The target is a bacterial heterodisulfide reductase subunit B.

Target sequence: MRFAYYPGCLLHSPGNDYDLSFRYVAKALGIELIEVKDWTCCGAFSASATSRLLSTALPVLNLSHAEQEGFDKLVTPCPDCLSRFKAANMEWAKDPGLREKIDQVSDSKYRGTVRVYHPLEVFLEMGLEKIREKVRRKLSGLKVASYYGCLLTRPPEVCQFDPVEDPQSMDSIILLLGGQPASWSFKTECCGNMMTFTRSDVVMKLSNDILHGAKEAGANAIATACPLCQANLDGRQSQIEEARRIRYRIPVLYITQWMGLAFGASPKELGLQKLITSPQEVLGSVGLM

Starting minibinder: NLTPVQRMYKKIIEEEFKAQFKLLKKFKPHLSDEEVEEILEILKEGAKIYISPEEYEKLKKEL

Computed backbone of the complex, before any changes:
């Protein structure tokens, strides 16, 4: 399987651990990732606030570049980028005037042939049984709460690979890796990361609710598929613990880092040294570190 | 002194500004750099707007 790879603004830096682990897992599974040449930011957060033209053109210019390089499939790990690319394809397809304006500023005319994937969708299309074949170290002893966040399954017309309210794709992967998927109700709750500068008190509360929900479900680990979600839950955890006088100590890893561990990767190969909430106690107790 | 998530948003804002600046210059080649910067100034403030996550997503869809 061969994909154009759009890492986005976050995955080269500061979120390169997600990039490292996805590339490791992709290689192990025989998935070829070819980084889009000269890719630019997709405008996921702020461009949609300015204009429909800008919010559509930014993703389409990247899609047209991938198409010109001979790709009909593009994978992007960040759900914000995913949502913008998928929405831009839909808007581009339905509005001839929009297509015409975008063509005026693009190096090549987009033909609308590029399908956009999240890594989870790539794994589903490949077939989840191939993951089981690569497991060298089972995640025995881990009860993993899968945290999808608020943008991976929504809106449903854009993200149609998992149930909106109770997604199962990461849960299924955890099971295949020999771990126990936690049953919990916060899978798609928003952590409020977009308010990180203006209402850190709200972000702290929302993030605590998610961490507490995972703890109450008996989870000793969290899997995530979003760099913003990971940074928020991992990076704020000690501050939340101090403010709330509660101990979590729950490692928050990308699903690709959990897969990489099970495939026999070293912690360094997966970028685990970048975690703020140390995975050592939990992973050491189950023989993974 | 930024948190990890704050560093990510700062990166997003910076890269989005650069990309949108270039694109607006292509769409509106007669606008000065100052005029393009004024049009894009709202982007730097978008991540600082206090609203609930649900209200923020609703606002994004309306624009």
């Amino acid at each position: 399987m061969r994909f154009a790879y759009y890492p986005g603004c976050l995955l080269h830096s500061p979120g390169n651990d997600y990039d490292l682990s996805f590339r490791y897992v992709a290689k192990a599974l025989g998935i070829e990732l070819i980084e889009v040449k000269d890719w630019t930011c997709c405008g996921a957060f702020s461009a949609s606030a300015t204009s429909r033209l800008l919010s559509t053109a930014l993703p389409v210019l990247n899609l047209s570049h991938a198409e010109q390089e001979g790709f009909d499939k593009l994978v992007t790990p960040c759900p914000d980028c995913l949502s913008r690319f998928k929405a831009a394809n839909m808007e581009w397809a339905k509005d001839p005037g929009l297509r015409e304006k975008i063509d005026q500023v693009s190096d090549s005319k987009y033909r609308g042939t590029v399908r956009v994937y999240h890594p989870l969708e790539v794994f589903l299309e490949m077939g989840l049984e191939k993951i089981r074949e690569k497991v060298r170290r089972k995640l025995s002893g881990l009860k993993v709460a899968s945290y999808y966040g608020c943008l991976l399954t929504r809106p449903p017309e854009v993200c149609q690979f998992d149930p909106v309210e109770d997604p199962q794709s990461m849960d299924s992967i955890i099971l295949l890796l020999g771990g126990q998927p936690a049953s919990w109700s916060f899978k798609t709750e928003c952590c409020g990361n977009m308010m990180t500068f203006t209402r850190s008190d709200v972000v702290m509360k929302l993030s605590n609710d998610i961490l507490h929900g995972a703890k109450e479900a008996g989870a000793n680990a969290i899997a995530t598929a979003c760099p913003l979600c990971q940074a928020n839950l991992d990076g704020r955890q000690s501050q939340i613990e101090e403010a709330r006088r509660i101990r979590y100590r729950i490692p928050v890893l990308y699903i690709t880092q959990w897969m990489g561990l099970a495939f026999g990767a070293s912690p360094k190969e997966l970028g685990l040294q970048k975690l703020i909430t140390s995975p050592q106690e939990v992973l050491g107790s189950v023989g993974l570190m | 002194n930024l948190t990890p998530v704050q560093r990510m948003y700062k990166k997003i804002i910076e890269e989005e500004f650069k990309a949108q600046f270039k694109l607006l210059k292509k769409f509106k080649p007669h606008l000065s750099d100052e005029e393009v910067e004024e049009i894009l100034e709202i982007l730097k403030e978008g991540a600082k707007i206090y609203i609930s996550p649900e209200e923020y997503e609703k606002l994004k869809k309306e624009l």

Every structure and binding outcome described here is a prediction, and none has been measured.

## Mutant 1

Computationally, the binder carrying P4E+E15A binds less well than the parent sequence, here the starting design. In the parent's first helix, P4 rests against target I276 and E15 against target C9 and C41. The mutant has no reliable placement on the target. Alanine may be too short to cover the cysteines, but the two replacements cannot be judged separately.

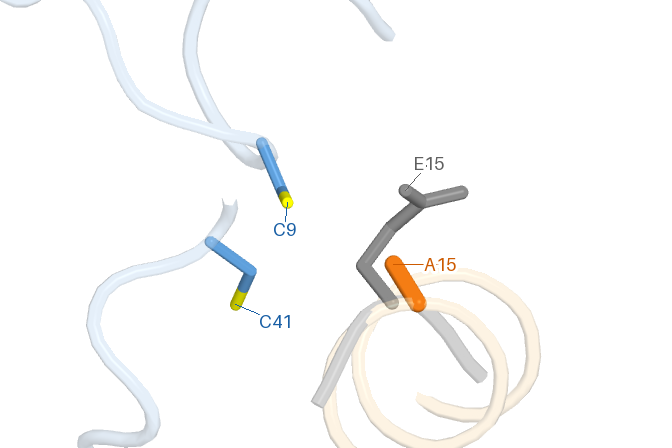
E15A beside target C9 and C41, with the old side chain in gray, the new one in orange and target residues in blue. These views use one predicted model apiece and draw its polar contacts as dashes; the discussion ignores those that don't recur across predictions.

## Mutant 2

If F27H is tested, it should come out behind the parent sequence. Binder F27, late in the first helix, lies among target L53, L54, A57, K101 and V105. With histidine there, the complex cannot be modelled confidently. This largely greasy patch probably offers too little compensation for burying a polar ring.

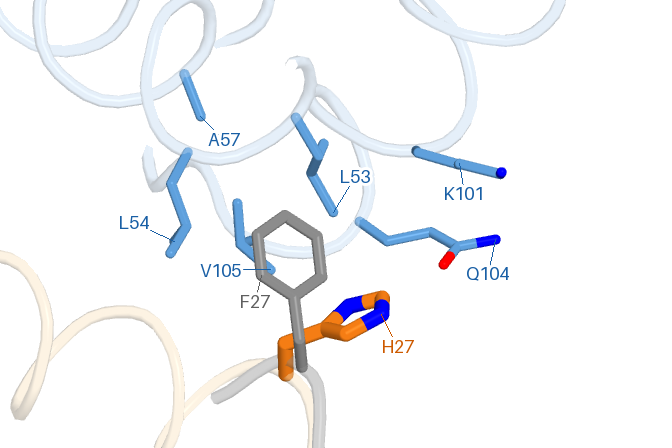
F27H with target L53, L54, A57, K101, Q104 and V105.

## Mutant 3

Here P4S+Y9H+F27Y is examined. Predicted binding is diminished, and the binding position becomes uncertain. In the parent sequence, Y9 of the first helix contacts target F45, T196 and L228 and hydrogen-bonds to target N193 and the M194 backbone. The shorter histidine may be unable to do both jobs, although losing binder P4 or adding a hydroxyl at position 27 could also matter.

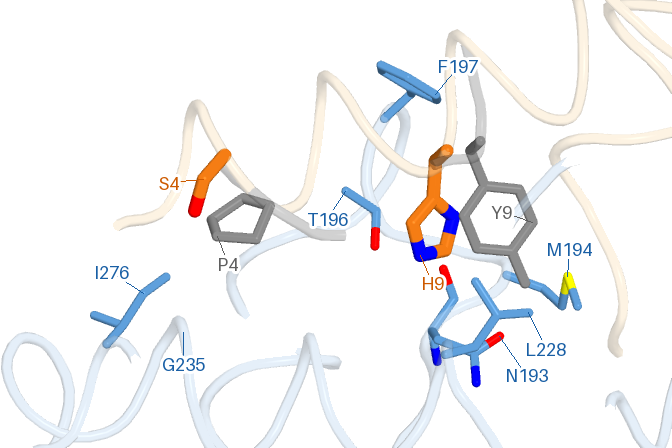
Y9H and P4S with target N193, M194, T196, F197, L228 and I276.

## Mutant 4

In the model, the binder carrying E16P compares unfavorably with the parent sequence and finds no dependable fit. Binder E16, midway along the first helix, hydrogen-bonds to the backbone of target A44, F45 and S46 and to the S46 side chain. A carboxylate suits such a run of backbone amides. Proline cannot replace it and probably distorts the helix too.

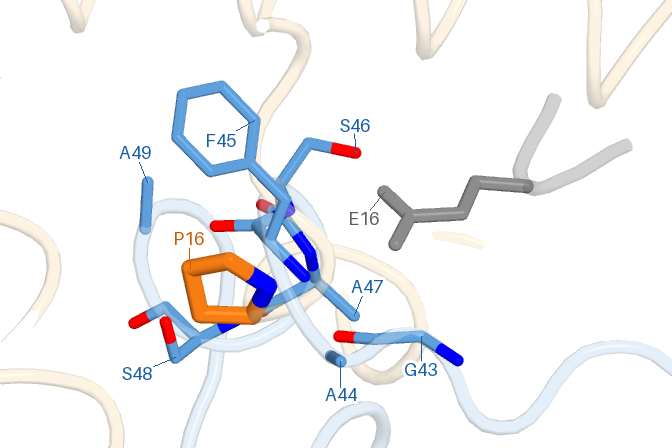
E16P, laid onto the earlier design's pose, with target G43 through A49.

## Mutant 5

If L2I+K48V+K60A is tested, it should be about level with the parent sequence. In the binder's second helix, V48 reaches target F197, which K48 does not steadily touch. Binder position 2 loses a faint contact with F197, while A60 in the third helix grazes target S51. These peripheral changes bring no net predicted gain and are not kept.

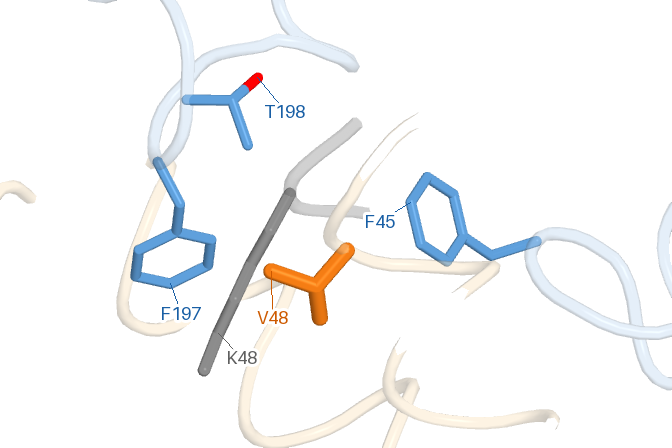
K48V with target F45, F197 and T198.

## Mutant 6

The next combination is E15Q+L24E+Y56E. It weakens predicted binding and leaves the complex poorly defined. Binder L24 normally meets target L54, so glutamate puts a charge where two leucines paired, a plausible cost. However, E15Q also removes a charge beside target C9 and C41, and an indirect effect from binder position 56, which has no steady target contact, cannot be excluded.

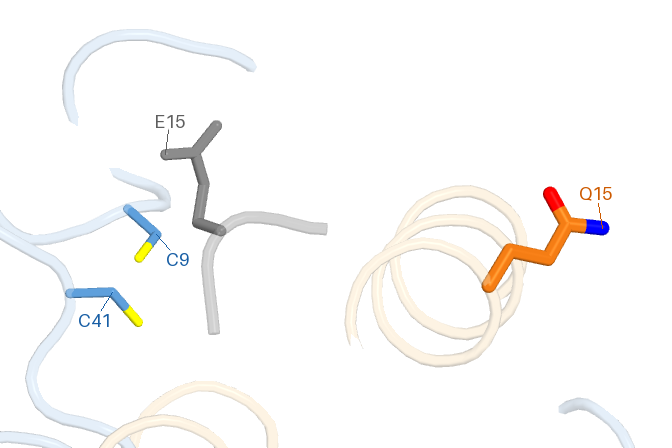
E15Q, laid onto the earlier design's pose, with target C9 and C41.

## Mutant 7

By computation, the binder carrying E57I binds less favorably than the parent sequence, with no trustworthy placement. Binder E57 lies in the third helix and makes no consistent contact with the target, so the contacts do not explain this result.

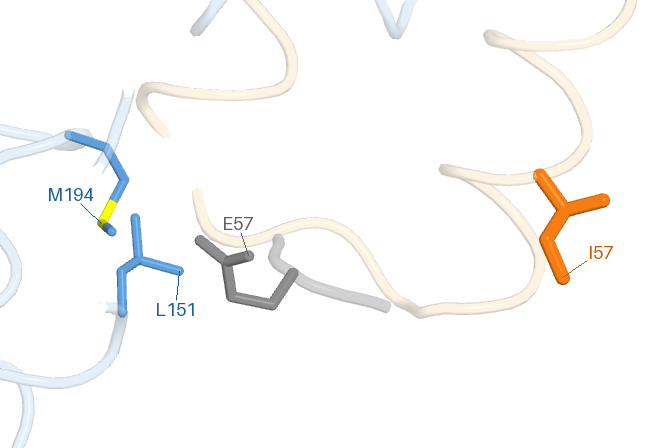
E57I, laid onto the earlier design's pose, with target L151 and M194.

## Mutant 8

If F27I+I49N is tested, it should come out far ahead of the parent sequence. Binder I27 keeps target L53, K101 and V105 but gives up L54 and A57. Loop position 49 has no steady target contact before or after. The binder shifts: Y9 gains target F197, I12 gains C9 and Q20 gains T50, while M8 and I12 leave target L228.

The benefit may come from this reseating, but neither replacement can be credited alone. The mutant becomes the parent sequence.

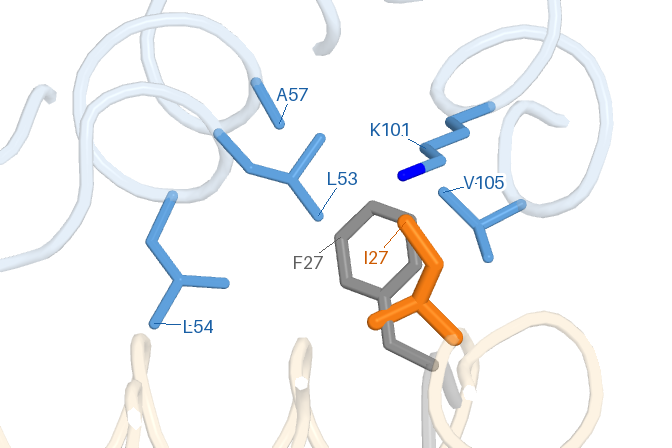
F27I with target L53, L54, A57, K101 and V105.

## Mutant 9

Here H30Y+I42Y+L43Y is examined. Predicted binding falls sharply, and no convincing complex emerges. In the parent sequence, H30 touches target Q104, while the second helix sets I42 against target T50 and S51 and L43 against target L54. Adjacent tyrosines may be too bulky for the space these aliphatic residues fill, though no replacement is isolated.

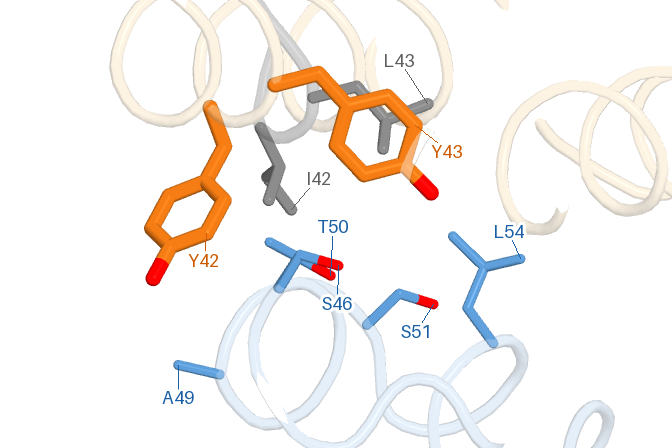
I42Y and L43Y with target S46, A49, T50, S51 and L54.

## Mutant 10

Computationally, the binder carrying Q20L+I27E+L43R binds far less well than the parent sequence, and its position is unresolved. Leucine cannot make the hydrogen bonds from binder Q20 to target S46 and T50. The other replacements bring charges to hydrophobic contacts, at position 27 near target L53 and V105 and at position 43 near target L54. Any of these mismatches could contribute.

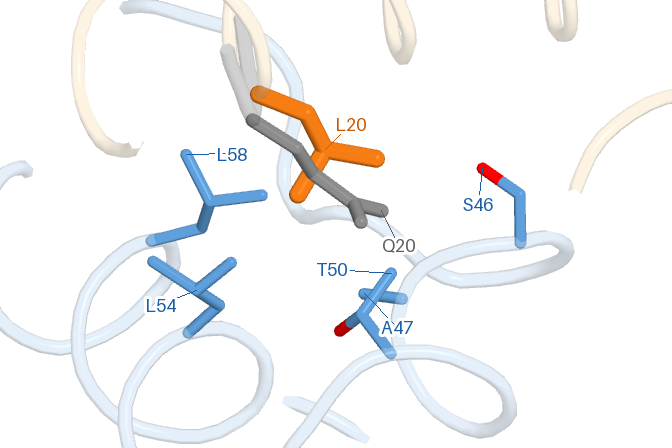
Q20L with target S46, A47, T50, L54 and L58.

## Mutant 11

If I13M is tested, it should rank ahead of the parent sequence. Binder I13, in the first helix, only brushes target F45, whereas M13 settles against both F45 and S46. The longer, flexible side chain probably fills a gap that branched isoleucine cannot reach. Other contacts adjust, with binder E16 gaining target A44 and Y9 losing target L228. I13M is carried forward.

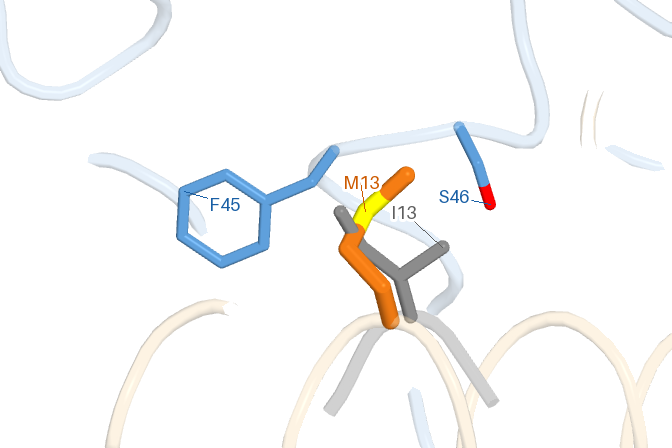
I13M with target F45 and S46.

## Mutant 12

The combination I12T+E16D+Q20E greatly diminishes predicted binding. Binder T12 retains target L10 and F45 but loses C9. D16 keeps the hydrogen bonds to the target backbone, yet loses the bond to the S46 side chain and the packing against C41 and A44. E20 still bonds to target S46 and T50.

Aspartate's shorter reach, extra polarity at position 12 and a new charge near D16 are all possible causes. Preserving the backbone hydrogen bonds is evidently not enough.

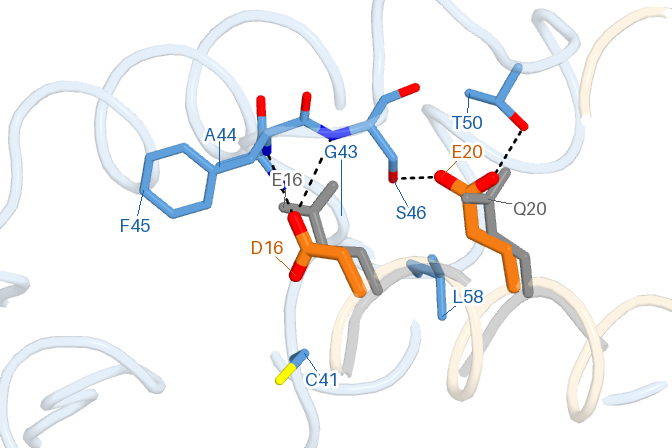
E16D and Q20E with target C41, G43, A44, F45, S46, T50 and L58.

## Mutant 13

In the prediction, the binder carrying L23V+L40I binds less favorably than the parent sequence. Binder L23, in the first helix, covers target L54, A57, L58 and V105, while V23 reaches only L54 and L58. With isoleucine at position 27, valine may leave this patch underfilled. Binder position 40 has no steady target contact in either form, but could act through the fold.

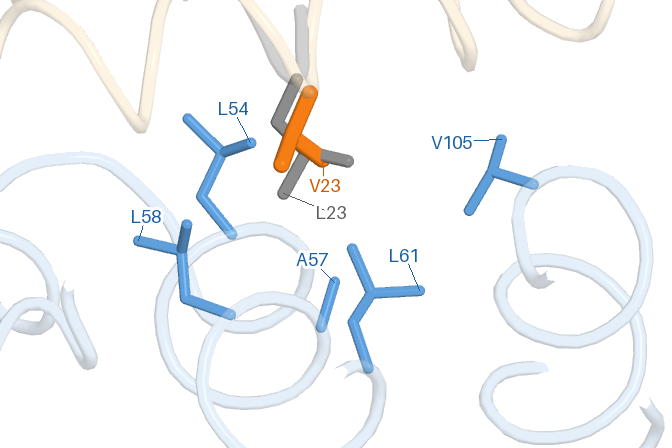
L23V with target L54, A57, L58, L61 and V105.

## Mutant 14

If Q20N+L23V+I27F is tested, it should finish ahead of the parent sequence. Binder N20 preserves the hydrogen bonds to target S46 and T50 and packs against T50, L54 and L58. V23 again loses target A57 and V105 but now reaches L61. The restored F27 adds target L54, A57 and I102 to the contacts of I27.

L23V thus appears in both a weaker and a stronger predicted binder. Perhaps the large ring covers what valine vacates, while the shorter amide lets the helix settle. The individual contributions are unknown, and all three replacements enter the parent sequence.

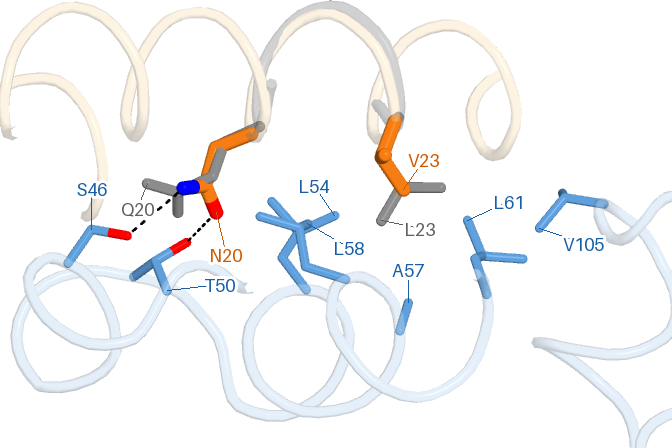
Q20N and L23V with target S46, T50, L54, A57, L58, L61 and V105.

## Mutant 15

Here E16L is examined. Predicted binding is severely reduced. The binder adopts a different pose, with L16 against target L10 and F197 and the hydrogen bonds from this position to target A44, F45 and S46 gone. Leucine favors helices, so unlike E16P, this replacement points fairly directly to the glutamate's polar contacts as an anchor.

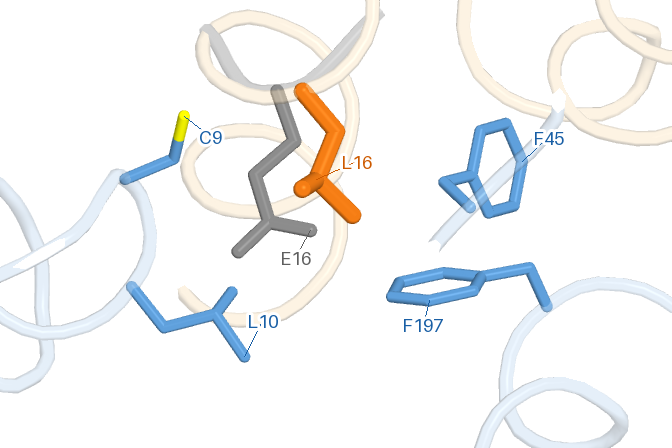
E16L, with the old binder laid onto the new pose, beside target C9, L10, F45 and F197.

## Mutant 16

Computationally, the binder carrying A19L+H30Y+I39E binds comparably to the parent sequence. Binder L19 fills out alanine's faint contacts with target C41 and L58, and Y30 adds target V105. In the second helix, E39 trades packing on target S51 and L54 for a hydrogen bond to S51. Meanwhile, binder E16 loses its bond to target A44, and N20 its bond to T50. Gains and losses may cancel, and the parent is retained. Tolerance of H30Y here casts more suspicion on the other tyrosines of mutant 9.

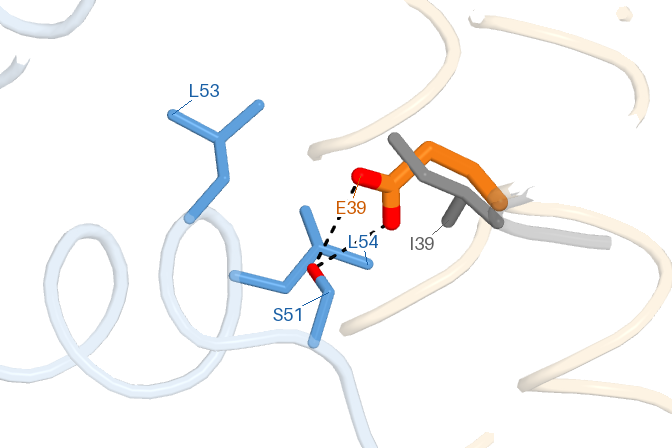
I39E with target S51, L53 and L54.

## Mutant 17

If I12V is tested, it should come out level with the parent sequence. Binder V12 touches target C9, L10 and F45 just as I12 does, so the extra carbon seems dispensable. Similarly sized threonine lost C9 in mutant 12, hinting that nonpolar character matters, although other replacements accompanied it. I12V is not kept.

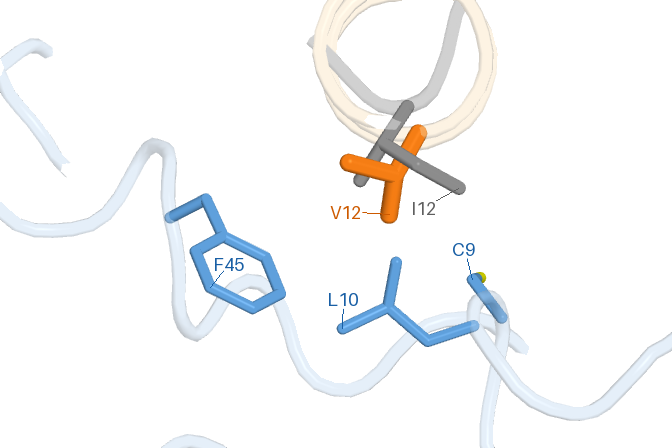
I12V with target C9, L10 and F45.

## What the predictions favor

The best design is mutant 14, which is predicted to bind far better than the start through a confidently modelled interface. It carries I13M+Q20N+L23V+I49N, with position 27 returned to phenylalanine.

Final sequence: NLTPVQRMYKKIMEEEFKANFKVLKKFKPHLSDEEVEEILEILKEGAKNYISPEEYEKLKKEL

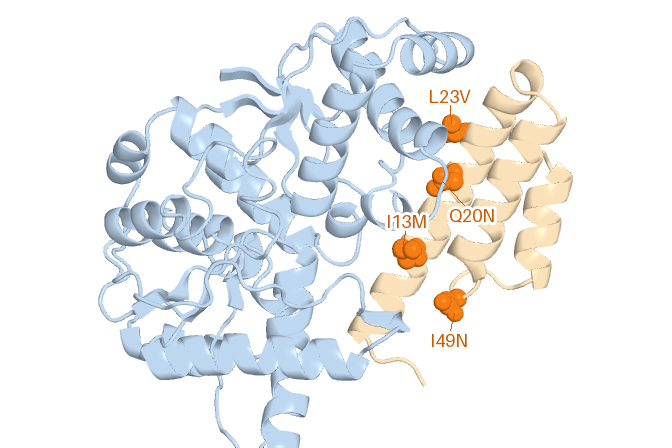
The final complex, with the target in pale blue, the binder in pale orange and side chains that differ from the start as orange spheres.

The predictions favor a long first helix with a polar center between largely hydrophobic patches. At the center, binder position 16 needs glutamate to bond with target A44 through S46, and position 20 suits an amide facing target S46 and T50.

Toward the helix's start, binder Q6 and Y9 bond to the backbone of target T196 and M194 and pack against F197, though neither is tested alone. Position 12 accepts isoleucine or valine against target C9, L10 and F45, and position 13 prefers methionine to isoleucine beside F45.

At the other end, binder positions 23, 24 and 27 suit nonpolar side chains, with sizes chosen together, against the target surface from L53 to L61 and around V105. Aliphatic I39, I42 and L43 of the second helix extend this contact over target T50, S51 and L54.

The predictions argue against proline or leucine at binder position 16 and histidine at 27. Less certainly, since these changes come in combinations, they disfavor aspartate at 16, charges at 24, 27 and 43, and tyrosines at 42 and 43. Added peripheral contacts bring no clear predicted gain, and a residue without steady target contact, such as binder E57, is not necessarily free to change.